Student: Which surface of the target does the binder cover?

Tutor: The target is a cyanobacterial protein with a ferritin-like diiron domain. The binder, a nanobody, covers a partly hydrophobic face formed by two helices, along with an extended stretch near the N-terminus. All structures and binding effects here are computed rather than measured.

Student: The target sequence is: MTATGSERAMSNLEYDLLTALHHKAEAVKAYETYINDAQSMDSQPCVELFQKLREQDKQQAQEIRQHLQEVMQKGKM

The starting nanobody is: DVQLVESGGGLVQPGGSLRLSCAYSGSISRIILMDWYRQAPGKERELVAGILIYRGSDADSTNYADSVKGRFTISRDSAKNTVYLQMNSLKPEDTAVYYCNARIFYGKYSYDYWGQGTQVTVSS

Predicted structure:
């Protein structure tokens, strides 16, 4: 098995942005489950809470995506 | 290993349209940065458009070079592992070889892969 791409060590900033994106994107997926669980308990307040938290994390993930894209493409913060 | 196959280039008149495709396959990561670059004769290769993909999410981040904003659109079809560059209102200055670039990530490393390029010629 031979390597076919150019390998490069990421800076701490690059890795931090990747990790932050991963955490937010996974939280958005997890909130879908939490909403279903709240619905199963007929708890509309928890449904509304998790929907709100999911939307906030979606917006934060989008902001992280934009910064990560720029850092990776231009090599600048 | 990642393989990239570009297609869709050709000769077109000014004002015309083309759609480039970049099919990617192989060992890909959860986060993938897919970029289109172009290089005209005697010029440095330049970023045209990029899309950052998180697999399993339908939210993407896209950006464009100023010279192509409003005319070019980058998009993807995750079922086909393909990224597209829709090029409208083409101008002679868009003439170049267009390259697909994929950047993937494992551990604290990134890996860049390049396609062979596809020629776009805009001529009256």
């Amino acid at each position: 098995m031979t390597a076919t791409g150019s390998e490069r060590a990421m800076s701490n900033l690059e890795y931090d942005l990747l990790t932050a994106l991963h955490h937010k994107a996974e939280a958005v997926k997890a909130y879908e489950t939490y909403i279903n669980d709240a619905q199963s308990m007929d708890s509309q307040p928890c449904v509304e809470l998790f929907q709100k938290l999911r939307e906030q994390d979606k917006q934060q993930a989008q902001e992280i995506r934009q910064h990560l894209q720029e850092v990776m493409q231009k090599g600048k913060m | 290993d990642v393989q990239l196959v570009e297609s869709g280039g050709g000769l077109v008149q000014p004002g015309g349209s083309l759609r480039l495709s970049c099919a990617y396959s192989g060992s890909i990561s959860r986060i993938i940065l897919m970029d289109w670059y172009r290089q005209a004769p005697g010029k440095e290769r330049e970023l045209v458009a990029g899309i950052l993909i998180y697999r399993g999410s339908d939210a993407d981040s896209t950006n464009y070079a100023d010279s192509v904003k409003g005319r070019f659109t980058i998009s993807r079809d995750s079922a086909k592992n393909t990224v597209y560059l829709q090029m409208n209102s083409l101008k002679p200055e868009d003439t170049a070889v267009y390259y697909c670039n994929a950047r993937i990530f494992y551990g604290k490393y990134s890996y860049d892969y390049w396609g062979q390029g596809t020629q776009v010629t805009v001529s009256s």

Numbering runs sequentially along each chain, without an antibody scheme. Edits are always to the binder, and each trial builds on the reference, the best design so far.

The first trial combines I31L and F105Y. I31 in CDR1 touches target L18 and L21, while F105 in CDR3 touches target M10, L18 and M72. Is the variant predicted to outperform the reference?

Tutor: No, it underperforms badly, with no reliable placement on the target. This greasy patch may reject the changed branching or the added hydroxyl; the pair doesn't reveal which.

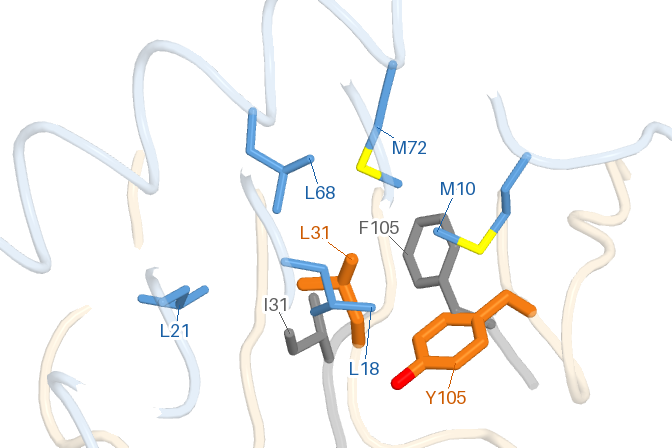
I31L and F105Y near target M10, L18, L21 and M72, with old side chains gray, new ones orange and target residues blue. In every panel, a dashed line is a polar contact in that particular model; the discussion ignores those that don't recur across predictions.

Student: Next come L52Y and D112V. L52 in CDR2 rests against target R65, L68 and Q69; D112 in CDR3 hydrogen-bonds backbone to backbone with target S6. Is the predicted effect on affinity positive, negative or null?

Tutor: Strongly negative, and no credible complex emerges. Tyrosine could crowd the helix, but valine also removes a charge.

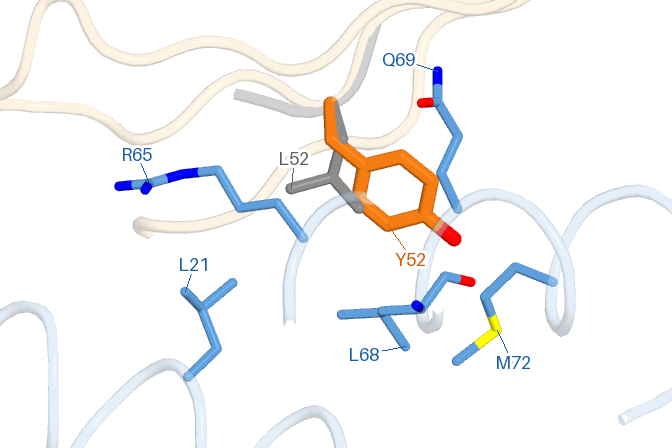
L52Y overlaid on the reference pose, near target R65, L68 and Q69.

Student: R30K and I31T both change CDR1. R30 forms a salt bridge with target E26, close to target K29, and I31 meets the two leucines. Is stronger binding expected?

Tutor: No, predicted binding weakens sharply, leaving the pose uncertain. Lysine keeps the charge with less reach, and threonine brings a polar group to a hydrophobic contact. Either could matter.

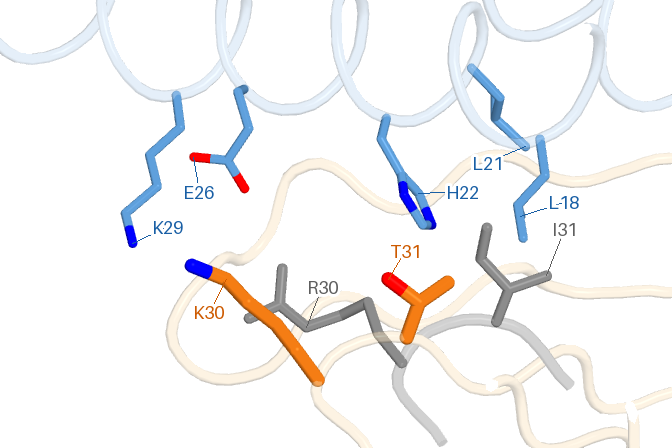
R30K and I31T near target L18, L21, E26 and K29.

Student: Y54 in CDR2 lies against target L21, H22 and A25, and hydrogen-bonds to H22 and E26. Does Y54I lose predicted affinity?

Tutor: Yes, a great deal, and the variant has no dependable pose. Isoleucine probably cannot replace the ring's reach or its hydrogen bonds.

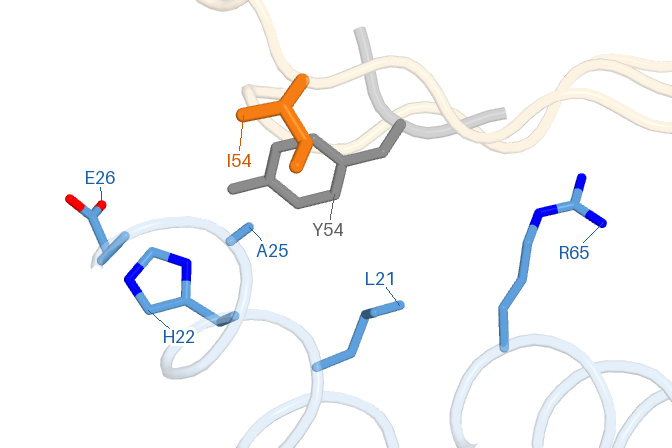
Y54I near target L21, H22, A25 and E26.

Student: Y54V replaces that same tyrosine with something smaller still. True or false: it is predicted to bind less tightly than the reference.

Tutor: True, much less tightly. Valine reaches only target A25. Binder D58 gains a salt bridge with target R54, but binder L33 loses target M72. Again, a short hydrocarbon seems to offer too little in exchange.

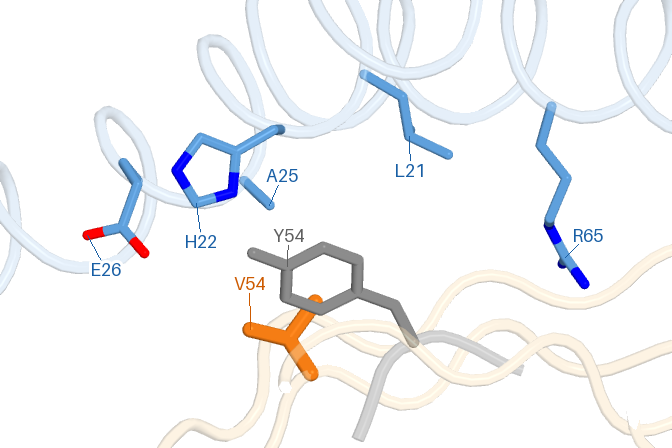
Y54V near target L21, H22, A25 and E26.

Student: Y54D puts an acid in place of that ring beside target H22 and E26. Assess whether it damages predicted binding.

Tutor: It doesn't; binding is predicted to improve, and Y54D enters the reference. Aspartate gives up the tyrosine's contacts and forms a salt bridge with target R65. That pairing, impossible for isoleucine or valine, probably more than repays the loss.

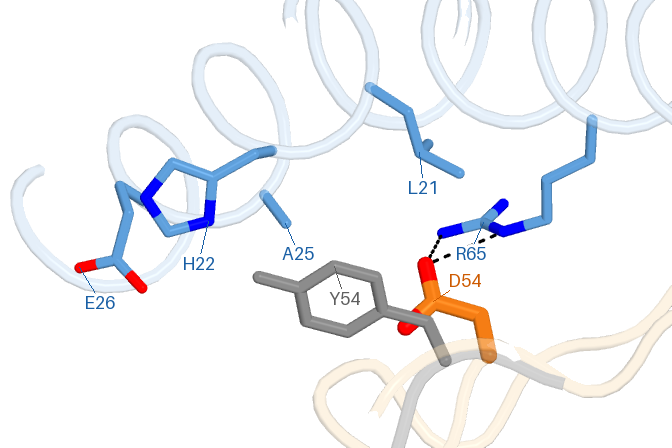
Y54D near target H22, E26 and R65.

Student: Now L52Y comes alone, replacing the leucine against target R65, L68 and Q69. Should it outperform the new reference?

Tutor: No, it is predicted to fall far short, without a trustworthy pose. This edit is harmful by itself, perhaps because the ring is too bulky for the leucine's space.

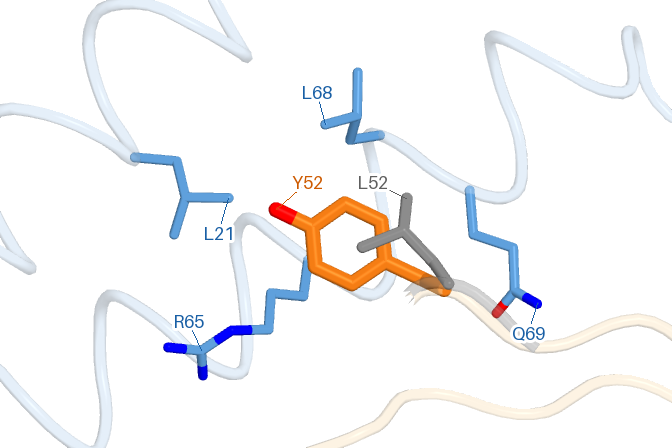
L52Y overlaid on the reference pose, near target L21, R65, L68 and Q69.

Student: Y109W and D112E sit in CDR3. Y109 touches target E7 and A9, and D112 has its backbone bond to target S6. Which way does computed affinity move?

Tutor: Upward, and both edits are carried forward. Tryptophan adds target R8 to the earlier contacts, and glutamate keeps the backbone bond, though binder R103 and S110 each lose a hydrogen bond. The broader ring or the longer acid may help; neither is tested alone.

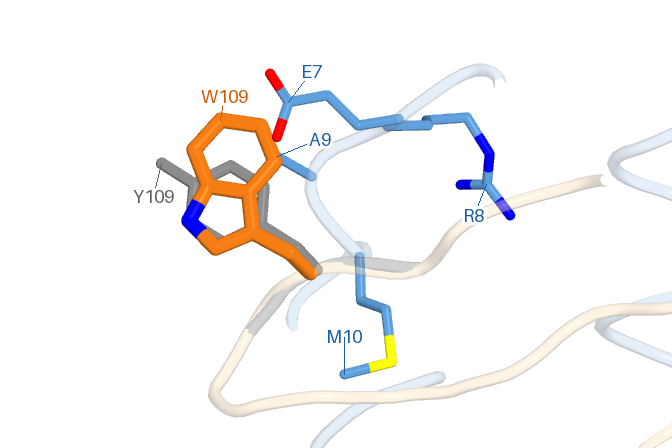
Y109W near target E7, R8, A9 and M10.

Student: Take L52D with K108W. L52 leans on the helix around target L68. K108 in CDR3 touches target Y15 and pairs backbones with target M10. Does stronger binding result in the prediction?

Tutor: No, it weakens greatly, and no convincing pose appears. Aspartate may suit a spot beside L68 poorly, even with R65 nearby, but the bulky tryptophan could also be responsible.

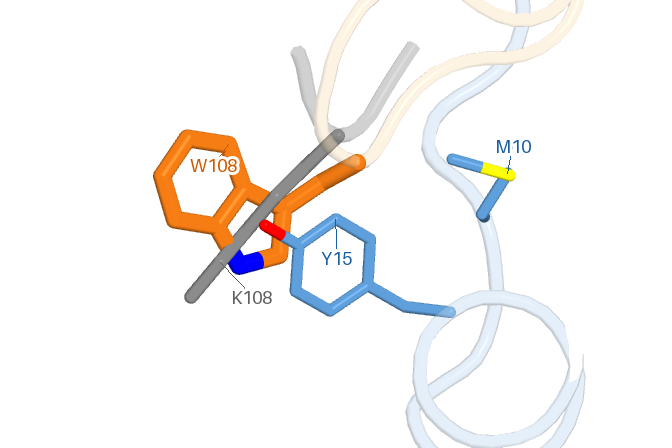
K108W overlaid on the reference pose, near target M10 and Y15.

Student: What about I31A and G50H? I31 covers target L18 and L21, and the backbone of G50 in CDR2 hydrogen-bonds to target Q69. Is affinity expected to drop?

Tutor: Yes, steeply, with the binder's position unresolved. Alanine removes hydrophobic surface, while histidine adds bulk where the backbone approaches the target. Their effects can't be separated.

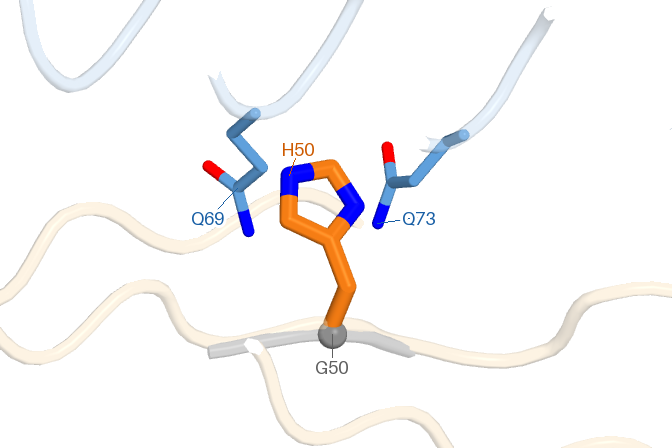
G50H overlaid on the reference pose, near target Q69 and Q73.

Student: Y113, at the end of CDR3, lies against target T4 and G5. True or false: Y113M binds less tightly in the model.

Tutor: True, by a wide margin. Methionine only grazes G5, although binder Y111 picks up contacts there. A flat ring probably covers this stretch better than a flexible chain.

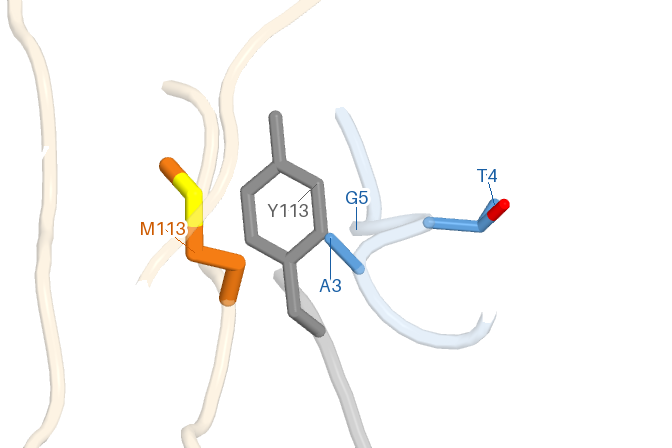
Y113M near target A3, T4 and G5.

Student: Next are A59D and E112N. A59 in CDR2 touches target R65, and E112 bonds through its backbone to target S6. Do they damage predicted binding?

Tutor: They do, severely. Aspartate merely brushes target K58, Q62 and R65, forming no salt bridge, while asparagine keeps the backbone bond. The lost alanine contact or the lost charge at 112 might explain it.

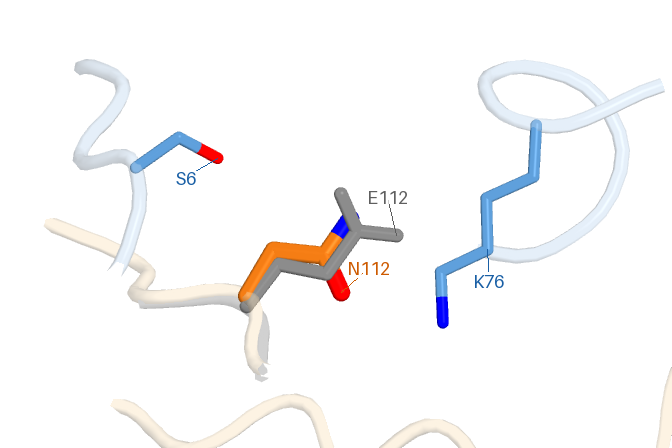
E112N near target S6 and K76.

Student: E112V alone changes that backbone partner of target S6. Is it predicted to beat the reference?

Tutor: No, it underperforms. The backbone bond survives, so the contacts don't explain the drop. The acid may offer general attraction to target R8 and K76.

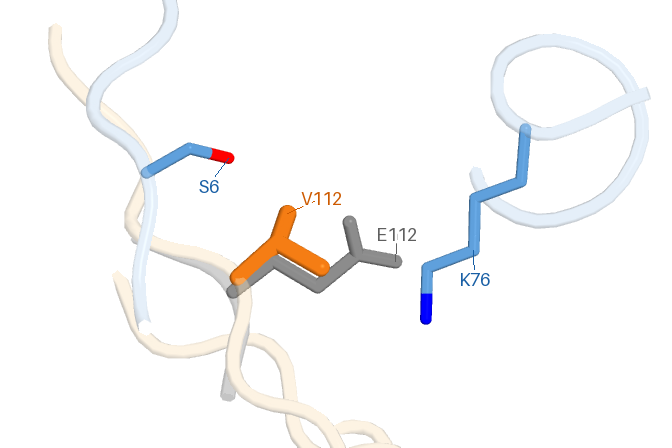
E112V near target S6 and K76.

Student: E112Q keeps the shape of the glutamate opposite target S6 but removes its charge. Positive, negative or null for predicted affinity?

Tutor: Strongly negative. The backbone bond again persists, while binder S57 and A59 lose contacts with target R65. This fits a preference for negative charge, though why glutamine fares worse than valine is unclear.

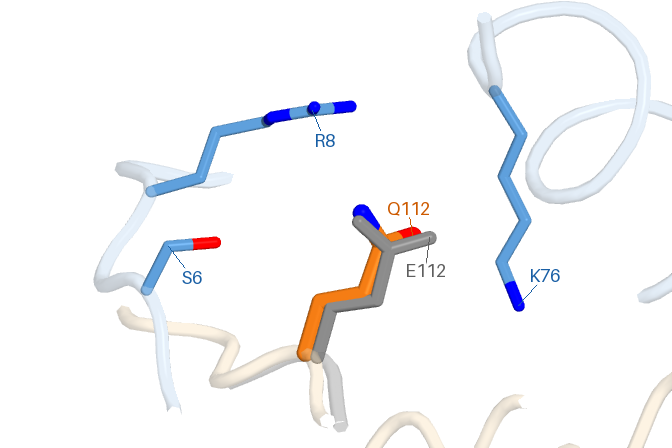
E112Q near target S6, R8 and K76.

Student: Consider F105W with Y113N. F105 nestles among target M10, L18 and M72, and Y113 covers target T4 and G5. Is tighter binding expected?

Tutor: No, the prediction is far weaker binding. Tryptophan keeps those contacts and adds a hydrogen bond to target E14; asparagine bonds to the G5 backbone but loses T4. Losing the ring at 113 is a plausible cause, given Y113M, but tryptophan may contribute.

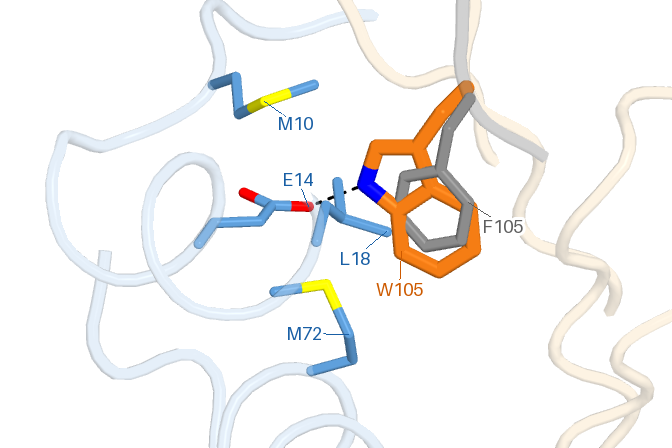
F105W near target M10, E14, L18 and M72.

Student: S110 in CDR3 pairs its backbone with target R8. Does S110L lose computed affinity?

Tutor: Yes, heavily, and no reliable complex is found. Leucine has the same backbone, so its larger side chain may keep the strands from meeting.

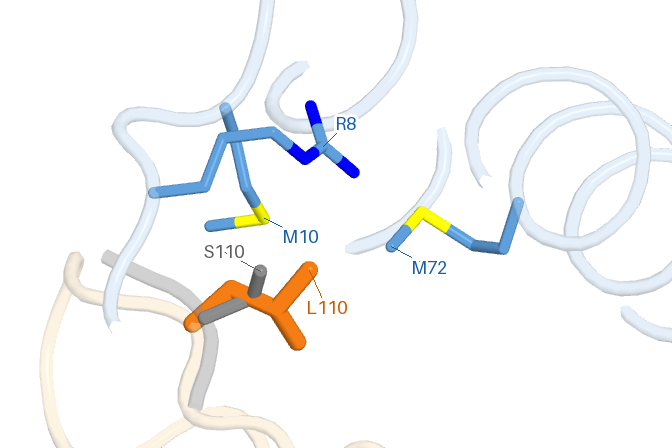
S110L overlaid on the reference pose, near target R8, M10 and M72.

Student: L52R and Y113G replace the leucine against target R65, L68 and Q69 and the tyrosine over target T4 and G5. True or false: predicted binding is weaker.

Tutor: True, far weaker, with no settled pose. Arginine would bring a like charge toward R65, and glycine removes the ring entirely. Both are plausible causes.

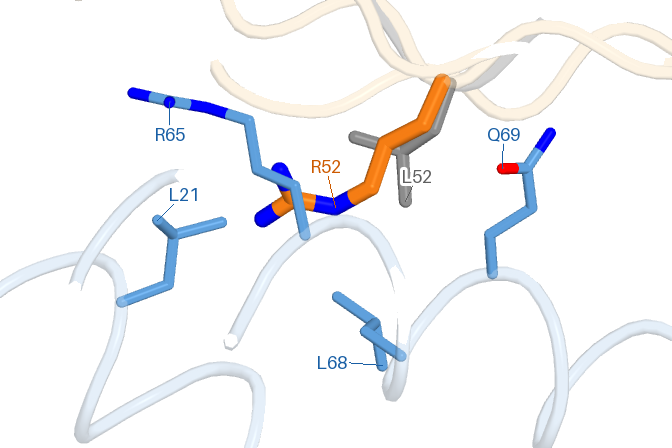
L52R overlaid on the reference pose, near target R65, L68 and Q69.

Student: Then there are L33F and Y113L. L33 in CDR1 touches target M72, and Y113 has its T4 and G5 contacts. Is binding expected to suffer?

Tutor: It is, greatly, and the model cannot place the binder with confidence. Phenylalanine may crowd M72, or leucine may be a poor substitute for the flat ring.

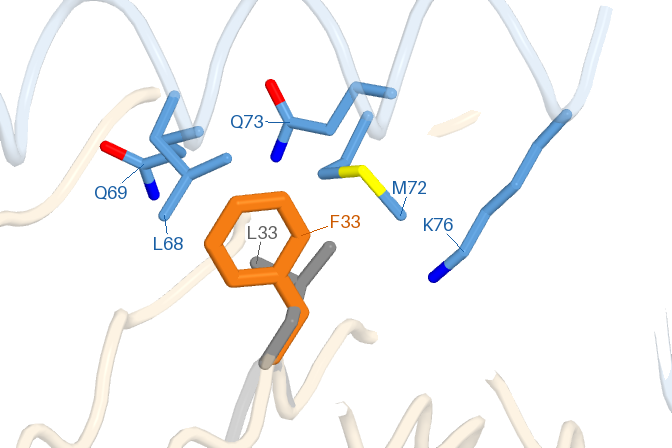
L33F overlaid on the reference pose, near target Q69, M72 and Q73.

Student: Which design is best overall?

Tutor: The one carrying Y54D, Y109W and D112E. It is predicted to bind better than the start, with a moderately confident interface.

Its sequence is: DVQLVESGGGLVQPGGSLRLSCAYSGSISRIILMDWYRQAPGKERELVAGILIDRGSDADSTNYADSVKGRFTISRDSAKNTVYLQMNSLKPEDTAVYYCNARIFYGKWSYEYWGQGTQVTVSS

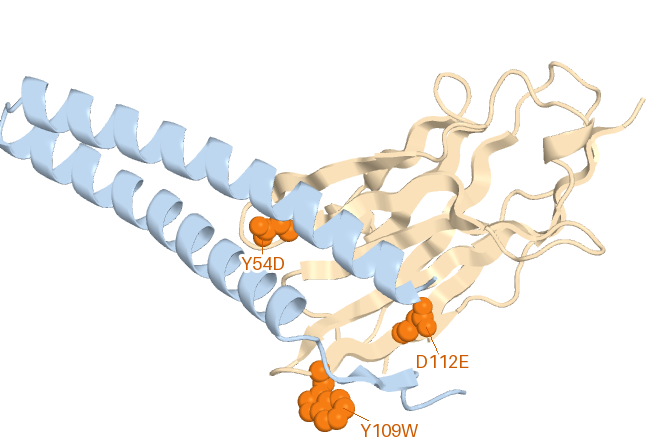
The final complex, with the target pale blue, the binder pale orange and side chains that differ from the start as orange spheres.

Student: So what does this target want from a binder?

Tutor: On the helices, the predictions favor hydrophobic side chains of the original size: binder I31, L33, L52 and F105 over target L18, L21, L68 and M72. Of those, only position 52 is changed alone, so the others are less certain. Beside this patch, they favor aspartate at binder 54 to pair with target R65. Binder D35, G50, S61 and N63 supply hydrogen bonds to target Q69 and Q73.

Along the N-terminal stretch, they favor backbone pairing of binder 108, 110 and 112 with target M10, R8 and S6, with a small residue at 110, an acid at 112 and tyrosine at 113. Tryptophan at 109 is favored in combination with glutamate at 112.

They argue against extra bulk at 52 or 110, short hydrocarbons at 54, a neutral residue at 112 and losing the ring at 113.